Client: My target is CcdB, a bacterial toxin that poisons DNA gyrase. The site spans several strands, nearby loops and the C-terminal helix.

Target: MSRLNLYNNHLLELAESYPYLLDIQNNQMQTGTRIVALVRKSSCSDISITSLKFSYAGEQYSASLLDLFTVSERNLTVPLAQLDHLKAALTNAVDFIFVD

Starting minibinder: DKEPKKLIKDFQKAADDEDFEESFEVAFQMEPFIDENFGKLAKKKFKRLTKIFKEAVEDDDEEDEETRKEIKLAGFRVLGFFKFAIDYLINRQ

Co-folded model of the target and the binder:
């Protein structure tokens, strides 16, 4: 249960377009819910500082930090992967979004 | 910090109770906090999310389960972004 864990999207109404959720919440903010970004398949023209791109299970994905949800921790079961290598990109994206 | 955490709690409770008008009232109170603490991108995104949520609440149909799920989802997008903003302030990089 930590930042940058990848999960199956339990929200079935969204799962066809967004098969995964990426946890982007700082570990110090432990509130029984998590902030997650919606993960979709990446297009070749999808270049944005506010999106994190990564590979999983032989496919390319993108997580937009502008497409966020709050979800209960109870719905985030066993993580599929821990994407720690995205930490620098996440930090850059967060700064871009919130620093003026 | 007490007020932002209270807004999060109040929104979550109202959304869980499917009191969407109260949820939007809380979202409306979140907007000044965003405006005072963050730059143009965050302000524009939050305003867009609250506008979408407001429009969803105005189209509520108590007998249409899919419509109510969409309203709840729009609300959780507002809350998710607000929580992310608060998380940023608490854990500055």
């Amino acid at each position: 249960m930590s930042r940058l864990n990848l999960y199956n999207n339990h929200l079935l109404e969204l799962a066809e377009s967004y098969p995964y959720l990426l946890d982007i919440q700082n570990n110090q903010m432990q509130t029984g819910t998590r902030i997650v970004a919606l993960v979709r398949k990446s297009s070749c023209s999808d270049i944005s500082i506010t999106s994190l791109k990564f590979s999983y299970a032989g496919e390319q994905y993108s997580a937009s930090l502008l497409d966020l949800f709050t979800v209960s921790e109870r719905n985030l079961t066993v993580p599929l992967a821990q994407l720690d290598h995205l930490k620098a990109a996440l930090t850059n994206a967060v700064d871009f979004i919130f620093v003026d | 910090d007490k007020e932002p955490k209270k807004l999060i709690k109040d929104f979550q409770k109202a959304a869980d109770d499917e009191d969407f008008e109260e949820s939007f009232e809380v979202a409306f109170q979140m907007e000044p906090f965003i405006d005072e603490n963050f730059g143009k991108l965050a302000k524009k995104k939050f305003k867009r999310l609250t506008k979408i949520f407001k429009e969803a609440v105005e189209d509520d149909d108590e007998e249409d389960e899919e419509t109510r799920k969409e309203i709840k989802l729009a609300g959780f997008r507002v809350l998710g972004f607000f929580k992310f903003a608060i998380d940023y302030l608490i854990n500055r990089q």

Consultant: The structures and binding changes I describe are computational predictions, not observations. Mutations are always in the binder, and each variant is compared with the parent sequence, the best design so far.

Client: Take Q12→L, F38→L, G80→F and K83→L. Q12 and G80 graze target T70, F38 meets target F98, and K83 hydrogen-bonds to target T33 and T70.

Consultant: Predicted affinity falls sharply, with no reliable binding arrangement. Crowding at position 80 or lost lysine bonds could be responsible.

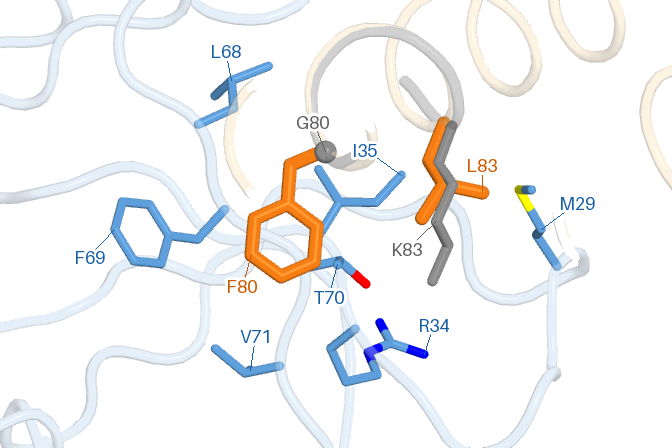
K83→L and G80→F near target I35, F69 and T70, with old side chains gray, new ones orange and target residues blue. These views use one predicted model apiece and draw its polar contacts as dashes; the text goes by what most predictions agree on, which may be fewer bonds.

Client: What about G80→Q, F84→L, D87→F and Y88→I? G80 skims target L68, F84 and Y88 cover target V94 and F98, and D87 bonds to target N26's backbone.

Consultant: The modelled interaction gets much weaker, and the binder's placement is uncertain. Nonpolar packing and a polar contact are altered together, so the cause is unresolved.

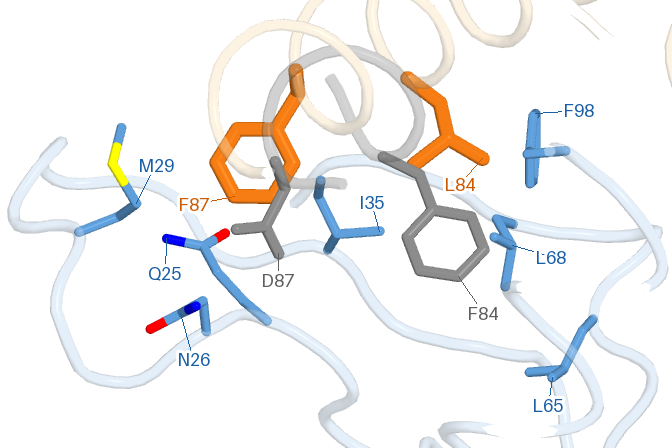
F84→L and D87→F near target N26, L68 and F98.

Client: And K45→H alone? The lysine touches target L66 and hydrogen-bonds to its backbone.

Consultant: The modelled interface improves, so H45 joins the parent sequence. Histidine makes the same contacts, which leaves the gain unexplained.

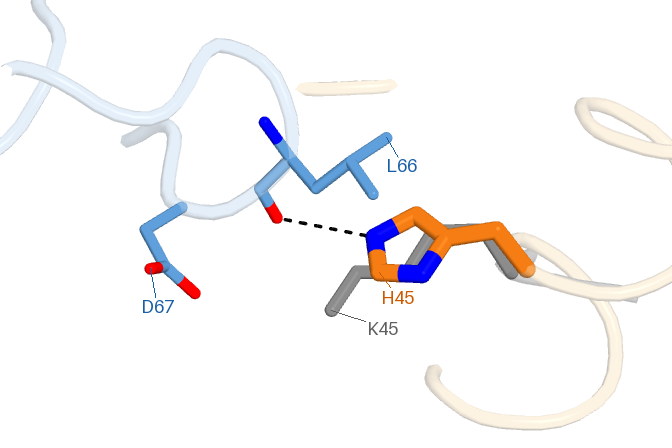
K45→H beside target L66 and D67.

Client: Consider L41→Y, R77→E, L79→I and F84→A. On the target, L41 touches F96 and I97, R77 meets F69, L79 grazes T70, and F84 contacts I24, I35, L68, V94 and F98.

Consultant: Predicted affinity is about unchanged, and the parent sequence stays. Y41 loses target I97, A84 keeps only target I35, and E77 approaches the like-charged target D67. New contacts, binder F76 with target F69 and binder Y88 with target D95, may compensate.

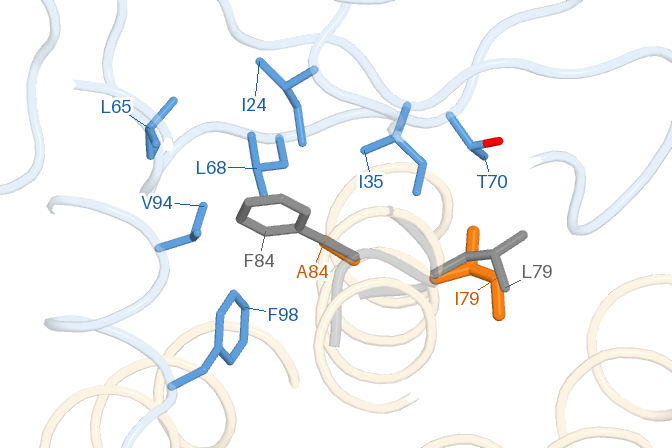
F84→A and L79→I near target I35, T70 and F98.

Client: How about L73→N and D87→E? L73 rests on target L14 and F69, and D87 on target N26 and M29.

Consultant: This is expected to be a stronger binder, and both mutations carry forward. N73 hydrogen-bonds to target E13, while E87 bonds to the backbones of target N26 and N27. Either the new polar partner or glutamate's longer reach may help.

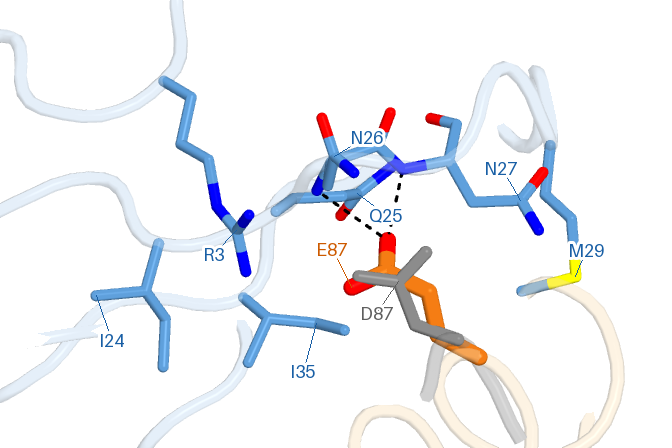
D87→E beside target Q25, N26 and N27.

Client: Then F38→W, A42→N, F81→Q and E87→N? The first three positions touch target F98, and E87 holds the loop around target N26.

Consultant: The modelled interface deteriorates badly, leaving no dependable pose. Polar amides probably suit the surroundings of target F98 poorly, though no mutation is isolated.

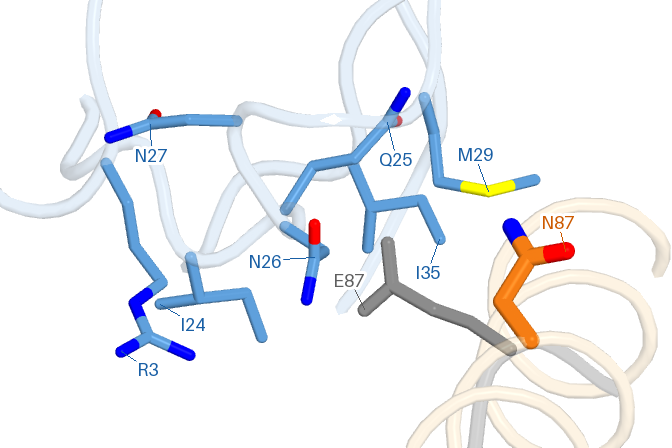
E87→N beside target Q25, N26 and N27.

Client: What of F81→I and F84→V? Both rings contact target F98, and F81 also meets target I97.

Consultant: Predicted affinity falls steeply, without a convincing complex. Both replacements are smaller and branch near the backbone, which may disturb packing or the binder's fourth helix. The earlier tolerance of A84, albeit alongside other mutations, points tentatively to position 81.

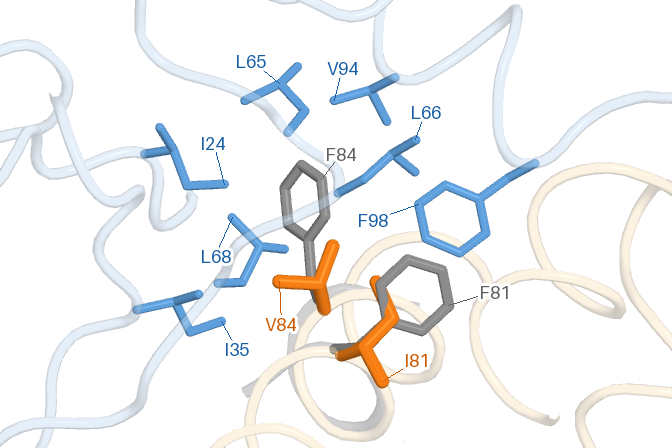
F84→V and F81→I near target L68, V94 and F98.

Client: Take G39→I, K40→E, K69→Q and A85→E. G39 and K40 brush target D100, K69 brushes target E13, and A85 sits against target F98.

Consultant: This is expected to be a far weaker binder, with no trustworthy placement. E85 may force bulk and charge against the target's ring, and E40 may repel target D100.

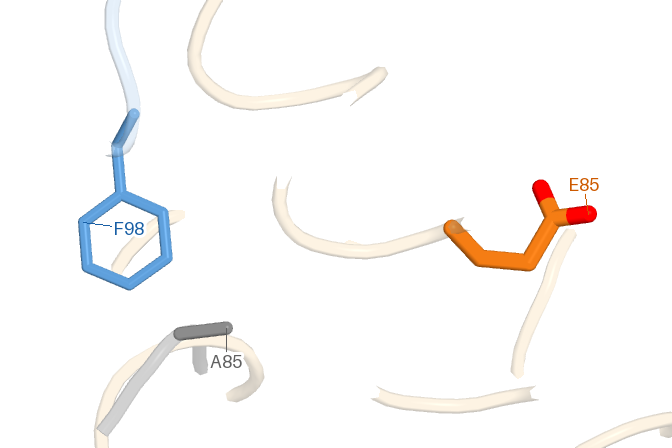
A85→E beside target F98.

Client: And F24→I, in the second helix? F24 has no lasting target contact.

Consultant: The modelled interaction gets weaker. The isoleucine makes no lasting contact either, but binder E87 trades target N27 for M29. The effect is presumably indirect, perhaps through the binder's internal packing.

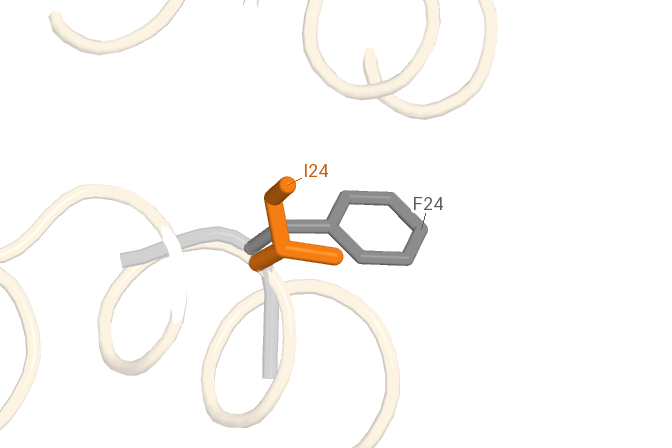
F24→I, with no target residue close enough to draw.

Client: Consider K9→N, L41→R, G80→A and F84→L. K9 has no steady partner, L41 touches target F96 and I97, G80 skims target L68 through T70, and F84 occupies the nonpolar patch.

Consultant: Predicted affinity rises, and all four enter the parent sequence. R41 forms a salt bridge with target D100 and bonds to the backbones of target F96 and V99. A80 nestles against target L68 and F69, while L84 retains target I24, L68 and F98. Charge pairing and a snugger fit plausibly contribute.

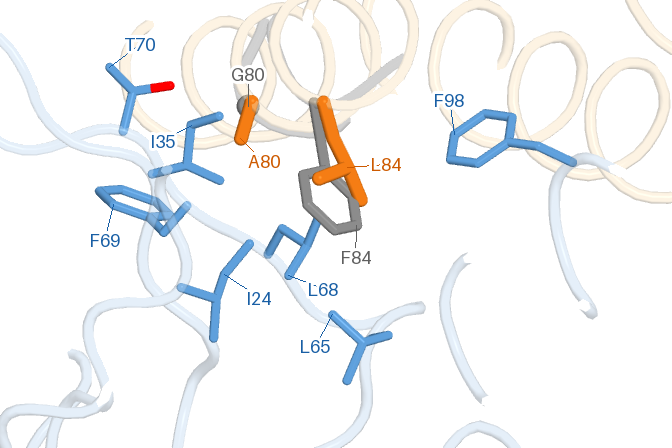
F84→L and G80→A near target I24, L68, F69 and F98.

Client: How about F81→Y, L84→V, A85→L and R92→L? The first three positions contact target F98, and R92 grazes target D95.

Consultant: The modelled interface deteriorates severely, and no clear pose emerges. Reshaping three side chains around one ring probably spoils their fit.

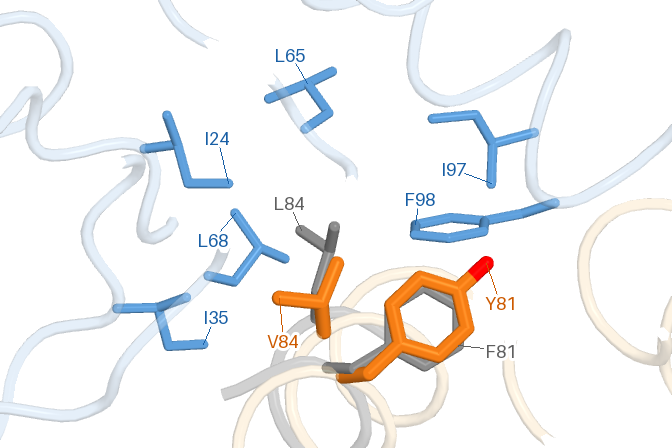
L84→V and F81→Y near target L68, I97 and F98.

Client: Then Q12→L, R41→F, F76→Y and K83→M? Q12 and K83 hydrogen-bond to target T31 and T33, R41 pairs with target D100, and F76 lies against target F69 and T70.

Consultant: The modelled interaction gets far weaker, with no credible arrangement. Three side chains lose their hydrogen-bonding groups, a likely but unproven cause.

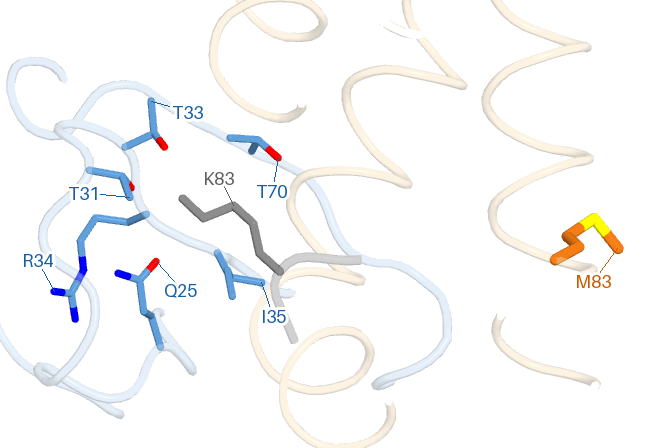
K83→M near target T31, T33 and I35.

Client: What about D60→L, K69→L, F76→Y and N91→A? D60 has no regular target contact, K69 touches target E13, F76 again meets target F69 and T70, and N91 bonds to target Q28.

Consultant: The modelled interaction gets stronger, and all four are kept. L69 and Y76 preserve the old contacts, A91 loses its bond, and binder Q12 gains packing against target T33. These shifts do not clearly explain the gain, but Y76 now seems an unlikely cause of the previous loss.

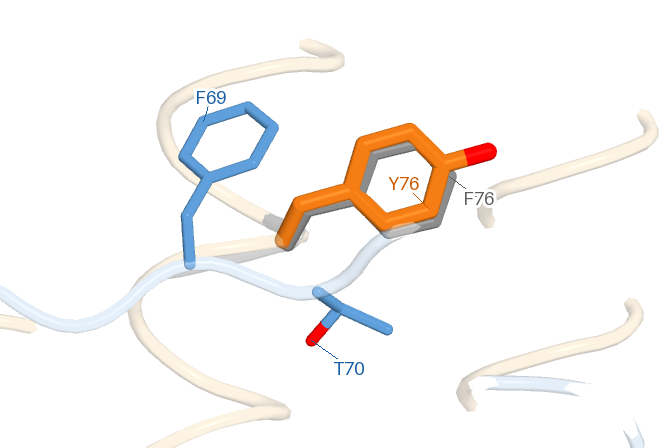
F76→Y beside target F69 and T70.

Client: Take Q12→M, F38→L, L79→G and E87→R. Q12 bonds to target T31 and T33, F38 touches target F98, L79 meets target T70, and E87 bonds to target N26's backbone.

Consultant: Predicted affinity falls a long way. Those hydrogen bonds vanish, G79 scarcely reaches target T70, and binder I8 and I86 leave target M29. Lost bonds may combine with glycine's tendency to loosen helices.

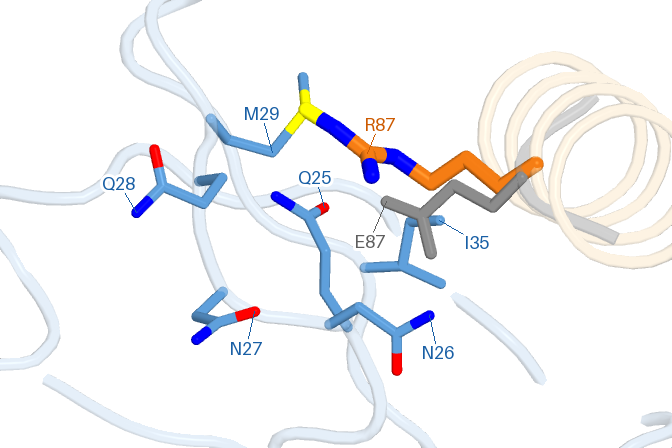
E87→R near target Q25, N26 and M29.

Client: And F38→N with I86→T? The old residues touch target F98 and M29, respectively.

Consultant: The modelled interface holds roughly steady, so the parent sequence stands. Both smaller, polar replacements keep those contacts, suggesting neither position demands a large hydrophobic group.

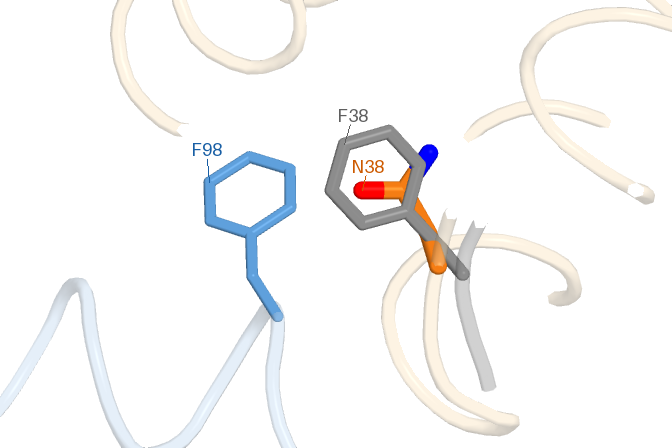
F38→N beside target F98.

Client: What of I8→L and A80→S? I8 rests on target M29, and A80 on target L68 and F69.

Consultant: This variant is expected to be a weaker binder. S80 adds hydrogen bonds to target F69 and T70, but L8 only brushes target M29, and binder Q12 loses target T31 and T33. The new bonds may not repay those losses or the cost of burying a hydroxyl.

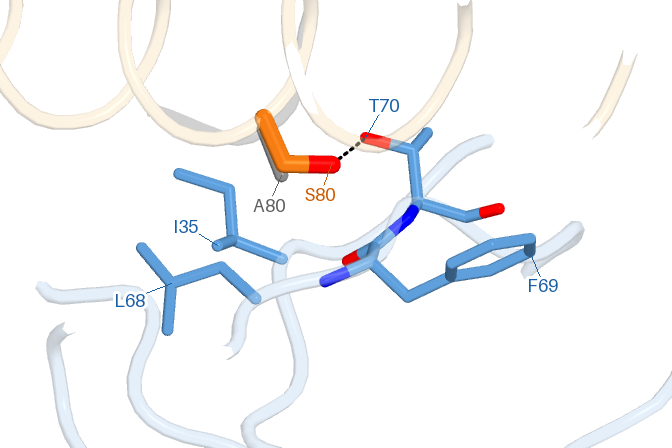
A80→S near target L68, F69 and T70.

Client: Consider L69→F, A80→G, A85→Y and I90→Y. L69 touches target E13, A80 target L68 and F69, A85 target F98, and I90 target Q28 and M29.

Consultant: The modelled interface deteriorates greatly. G80 loses alanine's packing, Y90 only grazes target Q28, and binder N73 loses its bond to target E13. Y85 still meets target F98, but its bulk may shift the helix.

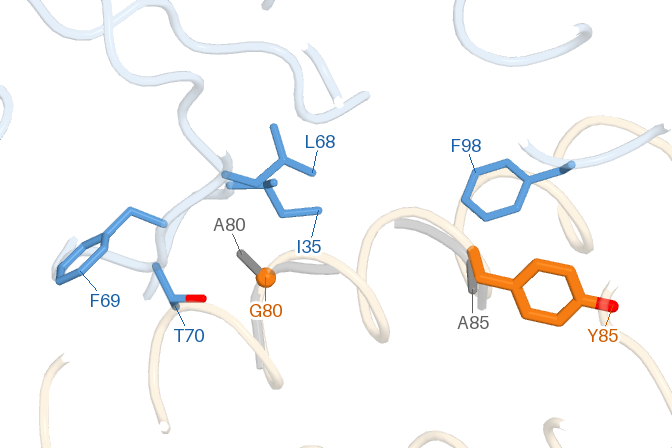
A80→G and A85→Y near target L68, F69 and F98.

Client: Which design comes out best overall?

Consultant: The one carrying K9→N, L41→R, K45→H, D60→L, K69→L, L73→N, F76→Y, G80→A, F84→L, D87→E and N91→A. It is expected to be a much stronger binder than the start, with a confidently predicted interface.

Final sequence: DKEPKKLINDFQKAADDEDFEESFEVAFQMEPFIDENFGKRAKKHFKRLTKIFKEAVEDLDEEDEETRLEIKNAGYRVLAFFKLAIEYLIARQ

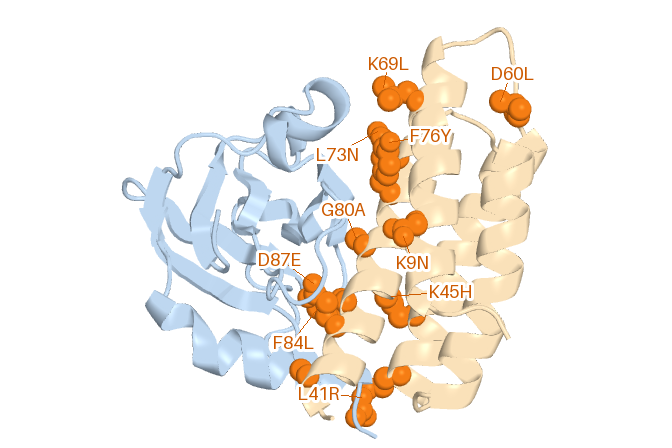
The whole final complex, with the target pale blue, the binder pale orange and mutated side chains as orange spheres.

Client: So what does this target want from a binder?

Consultant: The predictions favor a fourth helix with a nonpolar center: binder F81, L84, A85 and Y88 around target F98, with an aromatic at 76 and alanine at 80 against target F69. Around it they favor polar partners: binder Q12 and K83 for target T31 and T33, R41 for target D100, N73 for target E13, and H45 and E87 for the target's backbone. Positions 38 and 86 appear more forgiving.

They argue against bulk at binder positions 80 and 85, valine at 84, replacing F81 or F24, and stripping away those polar partners. Most mutations come in groups, however, so these preferences are largely inferred.